Substitutions in a nanobody against bacterial starvation-inducible DNA-binding protein

The target, starvation-inducible DNA-binding protein: MLDNTNRLCVDAIARALADTHMLYMKAHNFHWNVEGPQFQALHAMFEEQYTDLAEASDELAERIRALGAYAPGTSAEFAKLATVRETEGRLSATEMLSETVKDYETVAETLRAGIAQADDAGDDVTAGMLTDRLEWHDKAAWMMRAMLA

The starting nanobody, numbered sequentially rather than by an antibody scheme: QVQLQESGGGLVQAGGSLRLSCAASGRTFSDRAMGWFRQAPGKEREFVAAVRKISGITYYADSVKGRFTISRDNAKNTVFLQMNSLKPEDTAVYYCAGIKFAPFLSLPLGWDYWGKGTQVTVSS

A model of the two together, with the target as the first chain:
């Protein structure tokens, strides 16, 4: 049985994992479906992003395991935990970028909450992992905002 | 205190080969990918190749696909660029780079660590 400190950290990581997986699926979708004059750049960008998001999912899930808990791993579990919503409808390239920026800002809030929890628990490893993800999402959002300007 | 140190540059005849190496050192070095950029005089620094640390997935600029091969040794934090079938247009300073977090591998703007560069000159 997990102690309360570890349980709260596991819950925080699980929310980050669920959001990260949802972003992975969305970036994959956008990679397949993007069209228009920015196709070459956006096709490559979404592939690079979903690749990083997949690697991040593995790291987050394995941290949950290291804390002695079972990682969520099904679509239903992720949908329940995630704050990122699935894409609805067919999006233009500009809409894909805008949605992704908004989603990355949403995940940044999930990550900030998880960092605060890990700090309260004295779990430096979890806090560091989530801080690294926050930096990634802030950098990605900034660069995509520049593309929308 | 992170240092990236390139080696293996030099003068080579067109059609020849060179192998570049770059070792990263420093206690705070942390990367998700390493790669190579190049810059010819009067031109912007351009992406050449990158390789991800964990998955090993590689990326290449169109101008070098099929001629260059990137690889890495994760235990040594070292990246290699095998350059075959070299052309005069490949003449440039080649920069090793490392990136902790980047949504865009092909743009130099987001890369965190840079070497000083090594000259590659391809004569006709």
């Amino acid at each position: 049985m997990l102690d309360n400190t570890n349980r709260l950290c596991v819950d925080a990581i699980a929310r980050a994992l669920a959001d990260t997986h949802m972003l992975y699926m969305k970036a994959h979708n956008f990679h397949w479906n993007v069209e228009g004059p920015q196709f070459q750049a956006l096709h490559a960008m979404f592939e690079e992003q979903y690749t990083d998001l997949a690697e991040a999912s593995d790291e987050l899930a394995e941290r949950i395991r290291a804390l002695g808990a079972y990682a969520p791993g099904t679509s239903a579990e992720f949908a329940k935990l995630a704050t990122v919503r699935e894409t609805e409808g067919r999006l233009s390239a500009t809409e894909m970028l805008s949605e992704t920026v908004k989603d990355y800002e949403t995940v940044a809030e999930t990550l900030r909450a998880g960092i605060a929890q890990a700090d309260d628990a004295g779990d430096d490893v979890t806090a560091g992992m989530l801080t690294d993800r926050l930096e990634w999402h802030d950098k990605a959002a900034w660069m995509m905002r520049a593309m929308l300007a | 205190q992170v240092q990236l140190q390139e080696s293996g540059g030099g003068l080579v005849q067109a059609g020849g080969s060179l192998r570049l190496s770059c070792a990263a050192s420093g206690r705070t070095f942390s990367d998700r990918a390493m790669g190579w950029f190049r810059q010819a005089p009067g031109k912007e620094r351009e992406f050449v190749a990158a390789v991800r640390k964990i998955s090993g997935i590689t990326y290449y600029a169109d101008s070098v696909k099929g001629r260059f091969t990137i690889s890495r040794d994760n235990a040594k934090n070292t990246v290699f660029l095998q350059m075959n079938s070299l052309k005069p247009e490949d003449t440039a300073v080649y920069y090793c780079a490392g990136i902790k977090f980047a949504p865009f591998l092909s743009l130099p703007l987001g890369w965190d660590y840079w070497g000083k560069g090594t000259q590659v000159t391809v004569s006709s």

All structures and effects on binding described here were computed, and none was measured.

1. The first round made the substitutions R32→E + Y59→E. In the binder's CDR1, R32 had formed salt bridges with target D52, E55 and E59 while lying near target R133, and Y59 in CDR2 had rested against target E48. The pair was strongly disfavored by the calculation, which found no reliable pose. Repulsion between the new carboxylates and this acidic surface was the likely cause, though the share of each could not be separated.

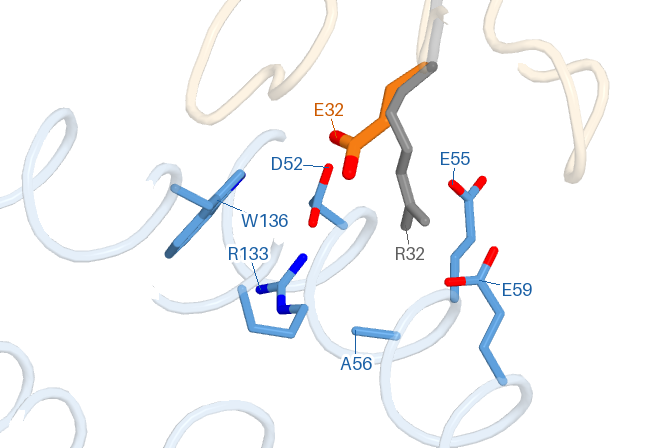
R32→E overlaid on the earlier pose, with the old side chain in gray, the new one in orange and target residues, including D52, E55 and E59, in blue. Each close-up shows one of several predicted models, with close polar atoms joined by dashes; the text goes by what most predictions agree on, which may be fewer bonds.

2. Again from the starting design, R52→D + Y59→R altered CDR2. Binder R52 had lain against target T51 and D52, bridged to D52 and E55, and hydrogen-bonded to the backbone of E48, the residue that binder Y59 touched. Binding was predicted to weaken greatly. The nanobody could not be placed with confidence, probably because an aspartate now faced the acids that the arginine had paired with.

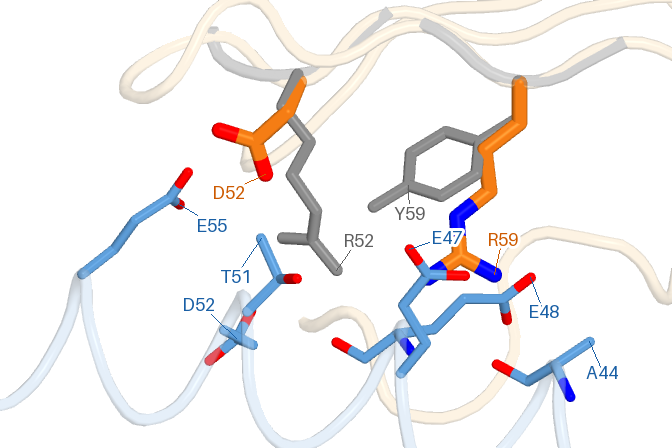
R52→D + Y59→R overlaid on the earlier pose, near target E48, T51, D52 and E55.

3. In CDR3, F101→V replaced a residue that had packed against target D132, E135 and W136 and made a backbone hydrogen bond to K139. The modelled interface deteriorated. Valine kept only E135 and W136, and binder F104 lost target M147. In this background, a new backbone bond from binder A102 to target W136 apparently did not make up the loss.

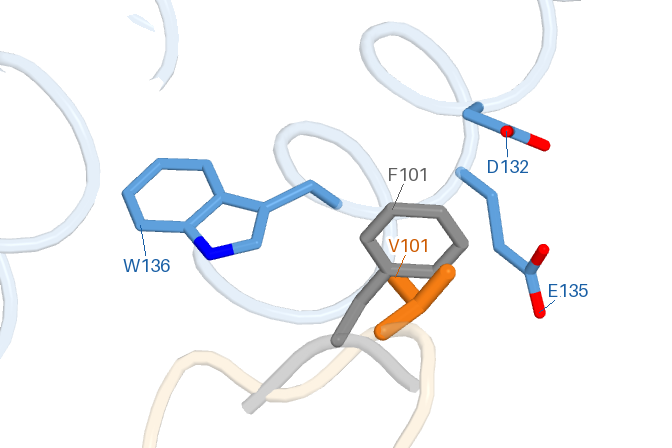
F101→V beside target D132, E135 and W136.

4. Next came I54→R + G110→A. Binder I54 in CDR2 had touched target E55, and the backbone of G110 in CDR3 had bonded to target K139. The calculation favored the pair, and it became the working design. R54 lay along target E55 and D58 and formed salt bridges with D58, E59 and E62. A110 kept the backbone bond, and binder R32 gained packing against target D52. Charge complementarity at position 54 seemed the likeliest explanation, but neither substitution was tested alone.

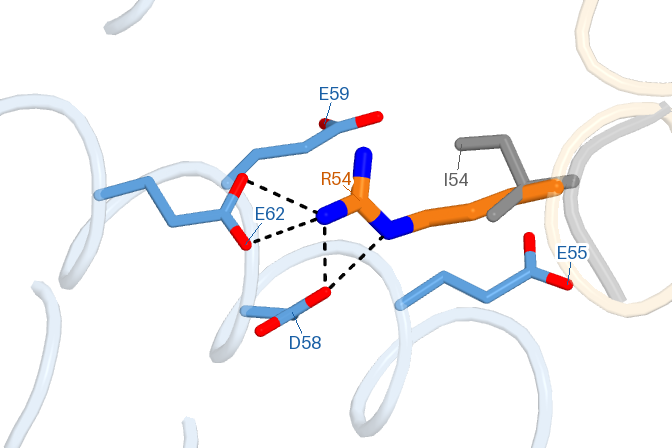
I54→R with target E55, D58, E59 and E62.

5. R32→K + R54→K exchanged arginines for lysines where the binder had paired with target D52, E55, D58, E59 and E62. This was expected to reduce affinity. K32 bridged only to target E59, and K54 only to D58 while still touching E55. Binder S55 also lost its backbone bond to target E55, and binder K100 its salt bridge to target D132. Since the charge was unchanged, the reach and breadth of the guanidinium group probably mattered at one or both positions.

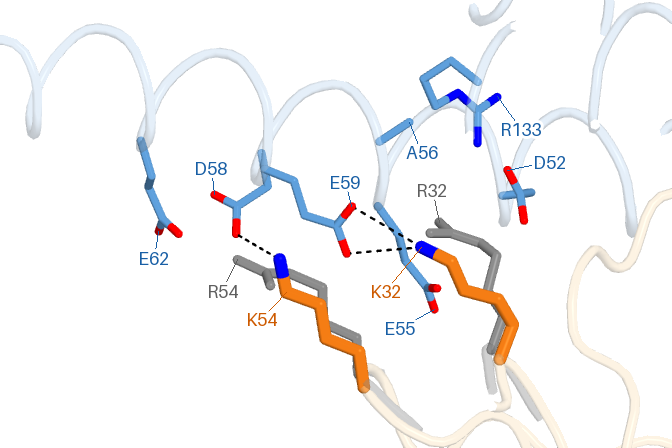
R32→K + R54→K among target D52, E55, D58, E59 and E62.

6. P103→T changed a CDR3 proline that, in the working design, sat against target A140. The modelled interface improved, and the threonine was carried forward. It contacted target W136, K139 and A140, while new backbone bonds joined binder A102 to target W136 and binder F104 to target E48. Binder S55 gained packing on target E55, although binder R32 let go of D52 and E55. Replacing the rigid proline with a small polar residue may have let the loop settle more closely.

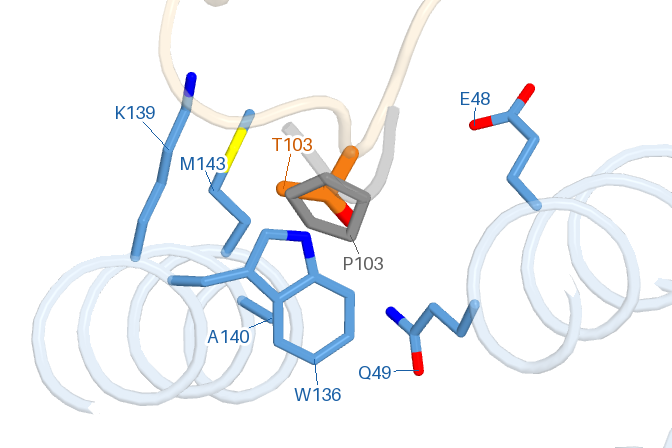
P103→T with target E48, Q49, W136, K139 and A140.

7. At the same position, T103→R replaced the threonine lying against target W136, K139 and A140. A large loss of affinity was predicted, and no dependable pose emerged. Arginine was probably too long for this spot between target helices, despite the acidic E48 nearby.

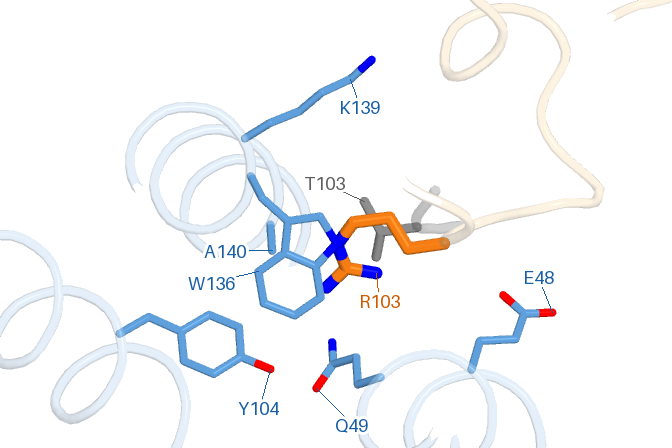
T103→R amid target E48, Q49, W136, K139 and A140.

8. This round combined F104→G + L107→P in CDR3. Binder F104 had nestled among target M45, M143, M144 and M147, with its backbone bonded to E48, whereas L107 had only grazed M143. The modelled interface deteriorated sharply. Glycine made just a glancing contact with E48 and proline no lasting one, though binder R32 regained its bridge to target D52. Removing the ring from the methionine patch was a plausible cause, but the proline may also have distorted the loop.

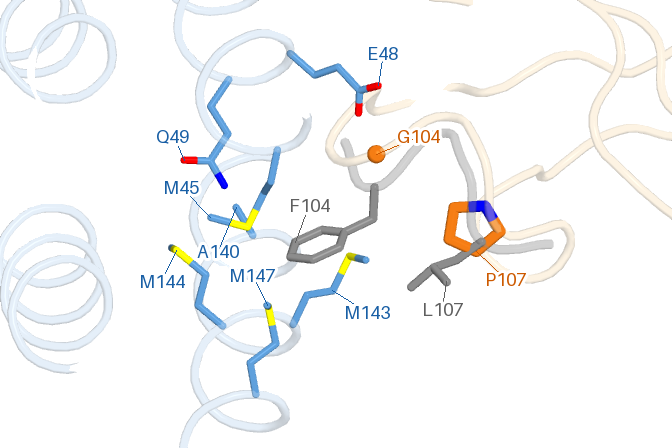
F104→G + L107→P with target M45, M143, M144 and M147.

9. T103→I put a larger, nonpolar branched residue where threonine had met target W136, K139 and A140. The calculation disfavored it. Isoleucine touched target Q49, W136 and A140, and binder K100 gained a bridge to target E135. However, the backbone bonds from binder F101 and A102 disappeared, as did the contact of binder F104 with target M144. The extra bulk, or the missing hydroxyl, may have shifted the loop.

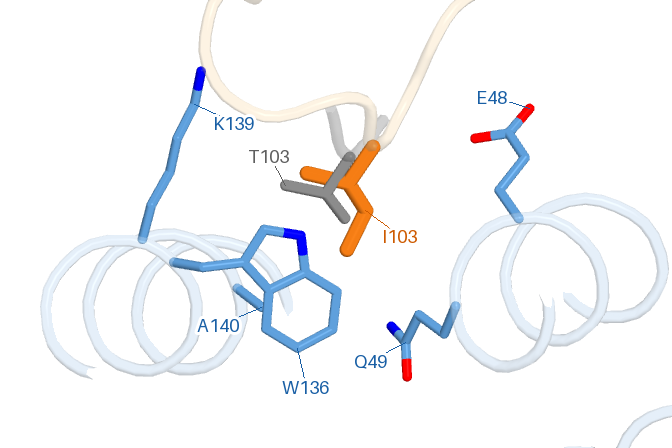
T103→I beside target Q49, W136 and A140.

10. A102→S added a hydroxyl to a CDR3 residue whose backbone had bonded to target W136. The substitution was predicted to weaken binding. Serine hydrogen-bonded to target D52 instead, while binder F101 lost its bond to target K139, and binder T103 and S55 lost their packing on target W136 and E55, respectively. The new bond seemed to come at the expense of the surrounding fit.

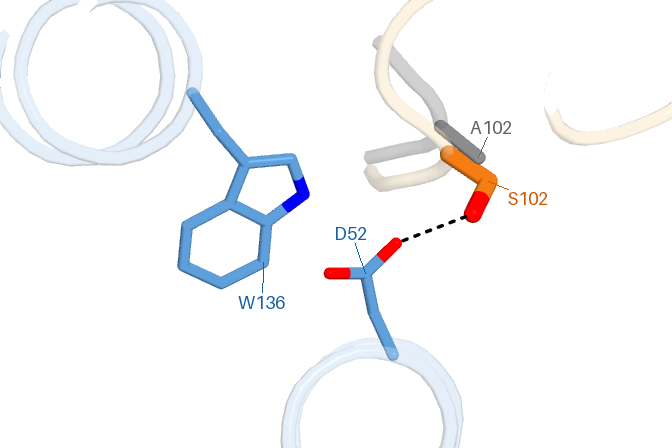
A102→S with target D52 and W136.

11. Further along CDR3, L105→Y replaced a leucine that had held target E48 through packing and a backbone hydrogen bond. Predicted affinity fell steeply. Tyrosine preserved those contacts, so they did not explain the result. Elsewhere, binder R52, F101 and A102 lost their hydrogen bonds to target E48, K139 and W136, respectively, suggesting that the long phenolic side chain disturbed how the loops were seated.

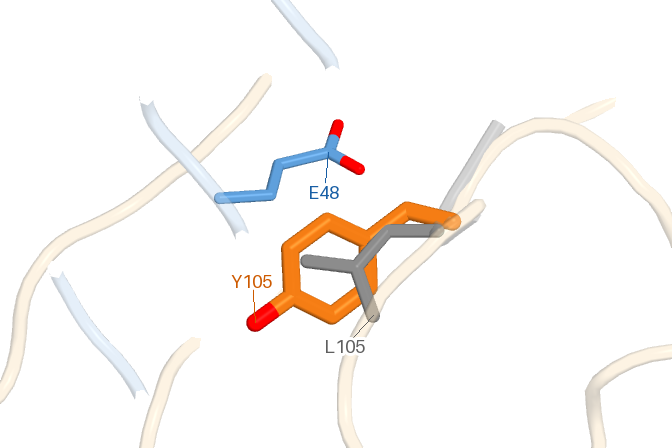
L105→Y next to target E48.

12. F101→V was now made in the working design carrying R54, T103 and A110. As before, the phenylalanine had contacted target D132, E135 and W136, with a backbone bond to K139. Here the calculation favored valine, and it was kept. V101 packed against target E135, W136 and K139, and binder R32 recovered its packing on target D52 and its bridges to D52 and E55. In exchange, binder A102 lost its bond to target W136, and binder T103 its packing on W136 and K139. The contrast with round 3 may have arisen because the R32 bridges were then intact, leaving none to restore.

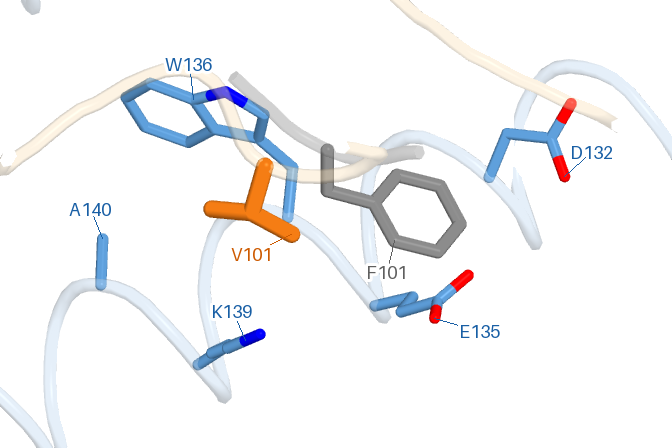
F101→V with target D132, E135, W136 and K139.

13. In CDR2, R52→K replaced the arginine that had bridged to target D52 and E55, lain against T51 and D52, and bonded to the E48 backbone. This was expected to reduce affinity greatly. Lysine retained only the salt bridges. Binder R32 switched from target D52 and E55 to D132 and E135, and binder V101 gained a backbone bond to target K139. Position 52 appeared to need arginine's shape and hydrogen bonding as well as its charge.

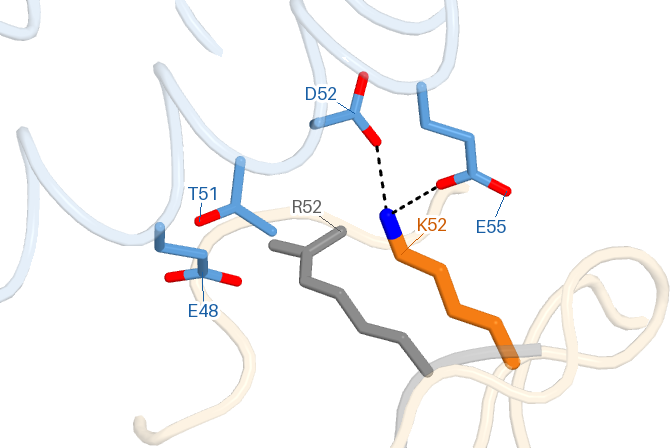
R52→K facing target E48, T51, D52 and E55.

14. L107→F + L109→F introduced rings into CDR3, where L107 had brushed target M143 and L109 had leaned on target W142. The modelled interface was about as good as before, and the working design kept its leucines. F109 reached both W142 and M143, but F107 made no persistent contact and binder A110 lost M143. Gains and losses may simply have cancelled.

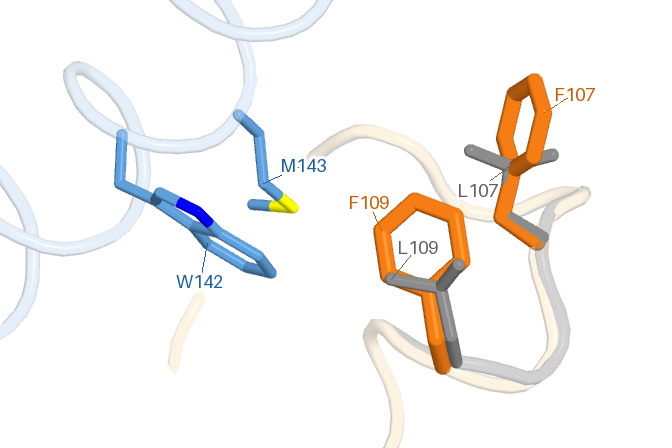
L107→F + L109→F near target W142 and M143.

15. R52→W put an indole in place of the arginine engaging target E48, T51, D52 and E55. The calculation strongly disfavored the substitution. Tryptophan lay against E48, T51 and E55 without the salt bridges or the bond to the E48 backbone. Binder Y59 gained contacts with target E47 and T51, but binder R32 lost its bridge to target E55 and binder T103 its bond to target E48. Packing, it seemed, could not replace the polar network.

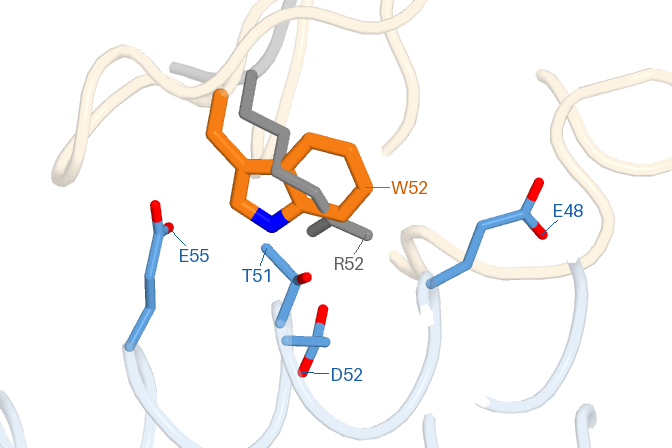
R52→W facing target E48, T51, D52 and E55.

16. L107→R placed a charge at a CDR3 position that had only lightly touched target M143. Binding was predicted to become much weaker, and the pose was left uncertain. The leucine's slight contact could hardly explain so large an effect; perhaps a charged group was poorly tolerated beside the target's methionines.

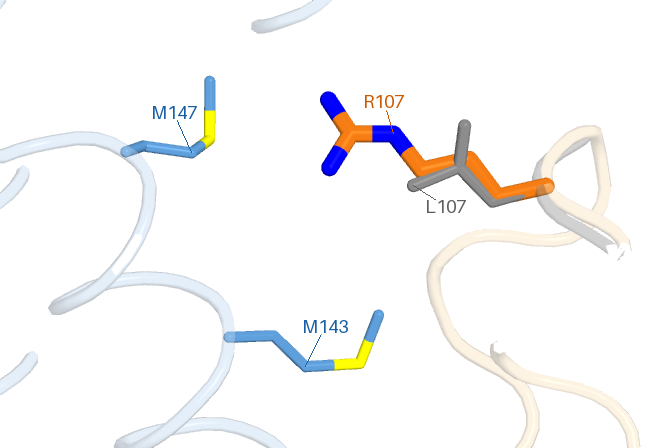
L107→R overlaid on the earlier pose, near target M143 and M147.

17. L105→F + L107→M changed the binder leucines that had held target E48 and skimmed target M143, respectively. Expected affinity was essentially unchanged, and neither substitution was retained. F105 packed against E48 without the backbone bond, while M107 settled onto M143, possibly an even trade. Compared with round 11, this suggested that a ring at 105 was not itself the difficulty, although the accompanying methionine clouded the comparison.

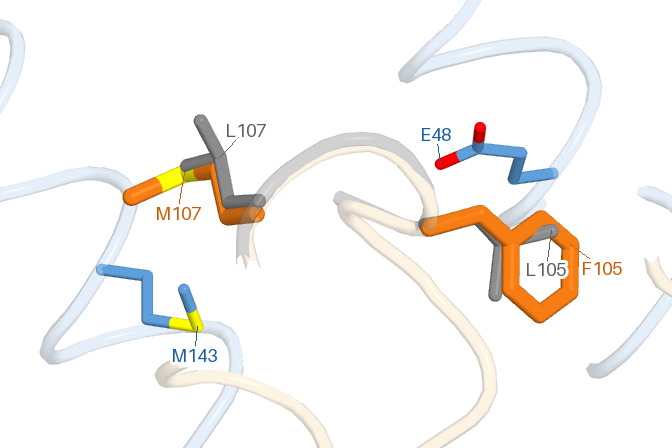
L105→F + L107→M with target E48 and M143.

18. V101→L lengthened the CDR3 side chain resting on target E135, W136 and K139. The modelled interface deteriorated. Leucine kept those contacts and added a backbone bond to K139, and binder A102 and T103 regained the contacts lost in round 12. Binder R32, however, again lost target D52 and E55. With threonine at 103, both leucine and phenylalanine at 101 thus seemed to gain local contacts at the cost of more valuable salt bridges in CDR1.

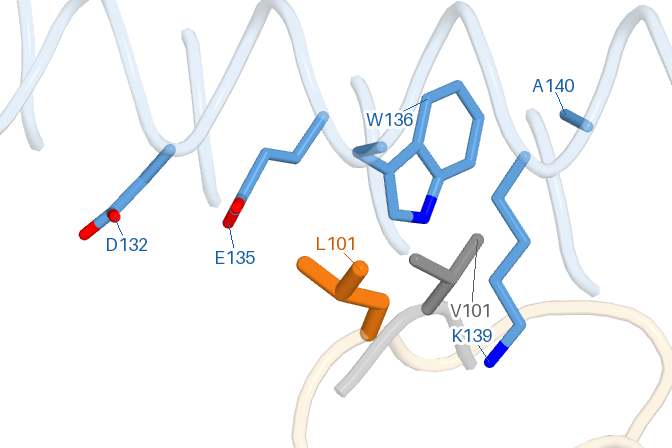
V101→L beside target E135, W136 and K139.

The best design was the one from round 12, carrying I54→R + F101→V + P103→T + G110→A. It had a confidently modelled interface and was strongly favored over the start by the calculation.

Its sequence: QVQLQESGGGLVQAGGSLRLSCAASGRTFSDRAMGWFRQAPGKEREFVAAVRKRSGITYYADSVKGRFTISRDNAKNTVFLQMNSLKPEDTAVYYCAGIKVATFLSLPLAWDYWGKGTQVTVSS

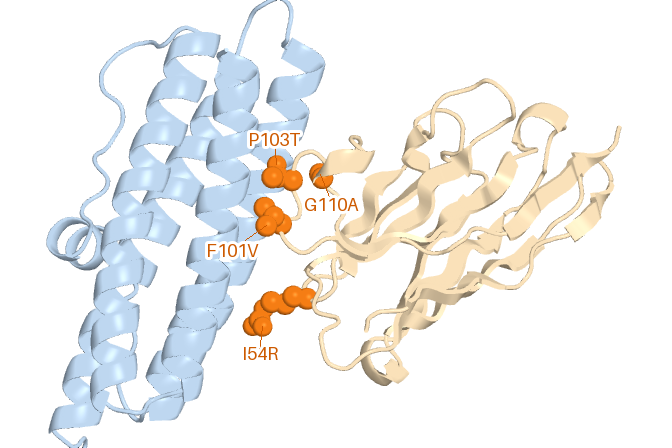
The whole final complex, with the target in pale blue, the binder in pale orange and the side chains that differ from the start as orange spheres.

Against this target, the predictions favored arginines at binder positions 32, 52 and 54, facing the acidic helical surface from target D52 to E62. The evidence was clearest at 52, where neither lysine nor tryptophan could stand in. In CDR3 they favored keeping F104 among target M45, M143, M144 and M147, although that position was never changed alone. They also favored a small polar threonine at 103, which in the best design hydrogen-bonded to target E48 and Q49, and a compact valine at 101 once the other substitutions were present. Around this core, binder Y59 and L105 held target E48, binder S55 bonded to target E55, binder L109 covered target W142, binder K100 paired with target E135, and binder A110 and D112 engaged target K139.

The predictions argued against acids opposite the acidic helix, lysines in place of the arginines, larger residues at 103, serine at 102, tyrosine at 105 and arginine at 107. Exchanging hydrophobic residues in pairs at 105, 107 and 109 brought no computed gain. Added contacts were not enough in themselves, so a substitution was best judged by its modelled effect on all three loops.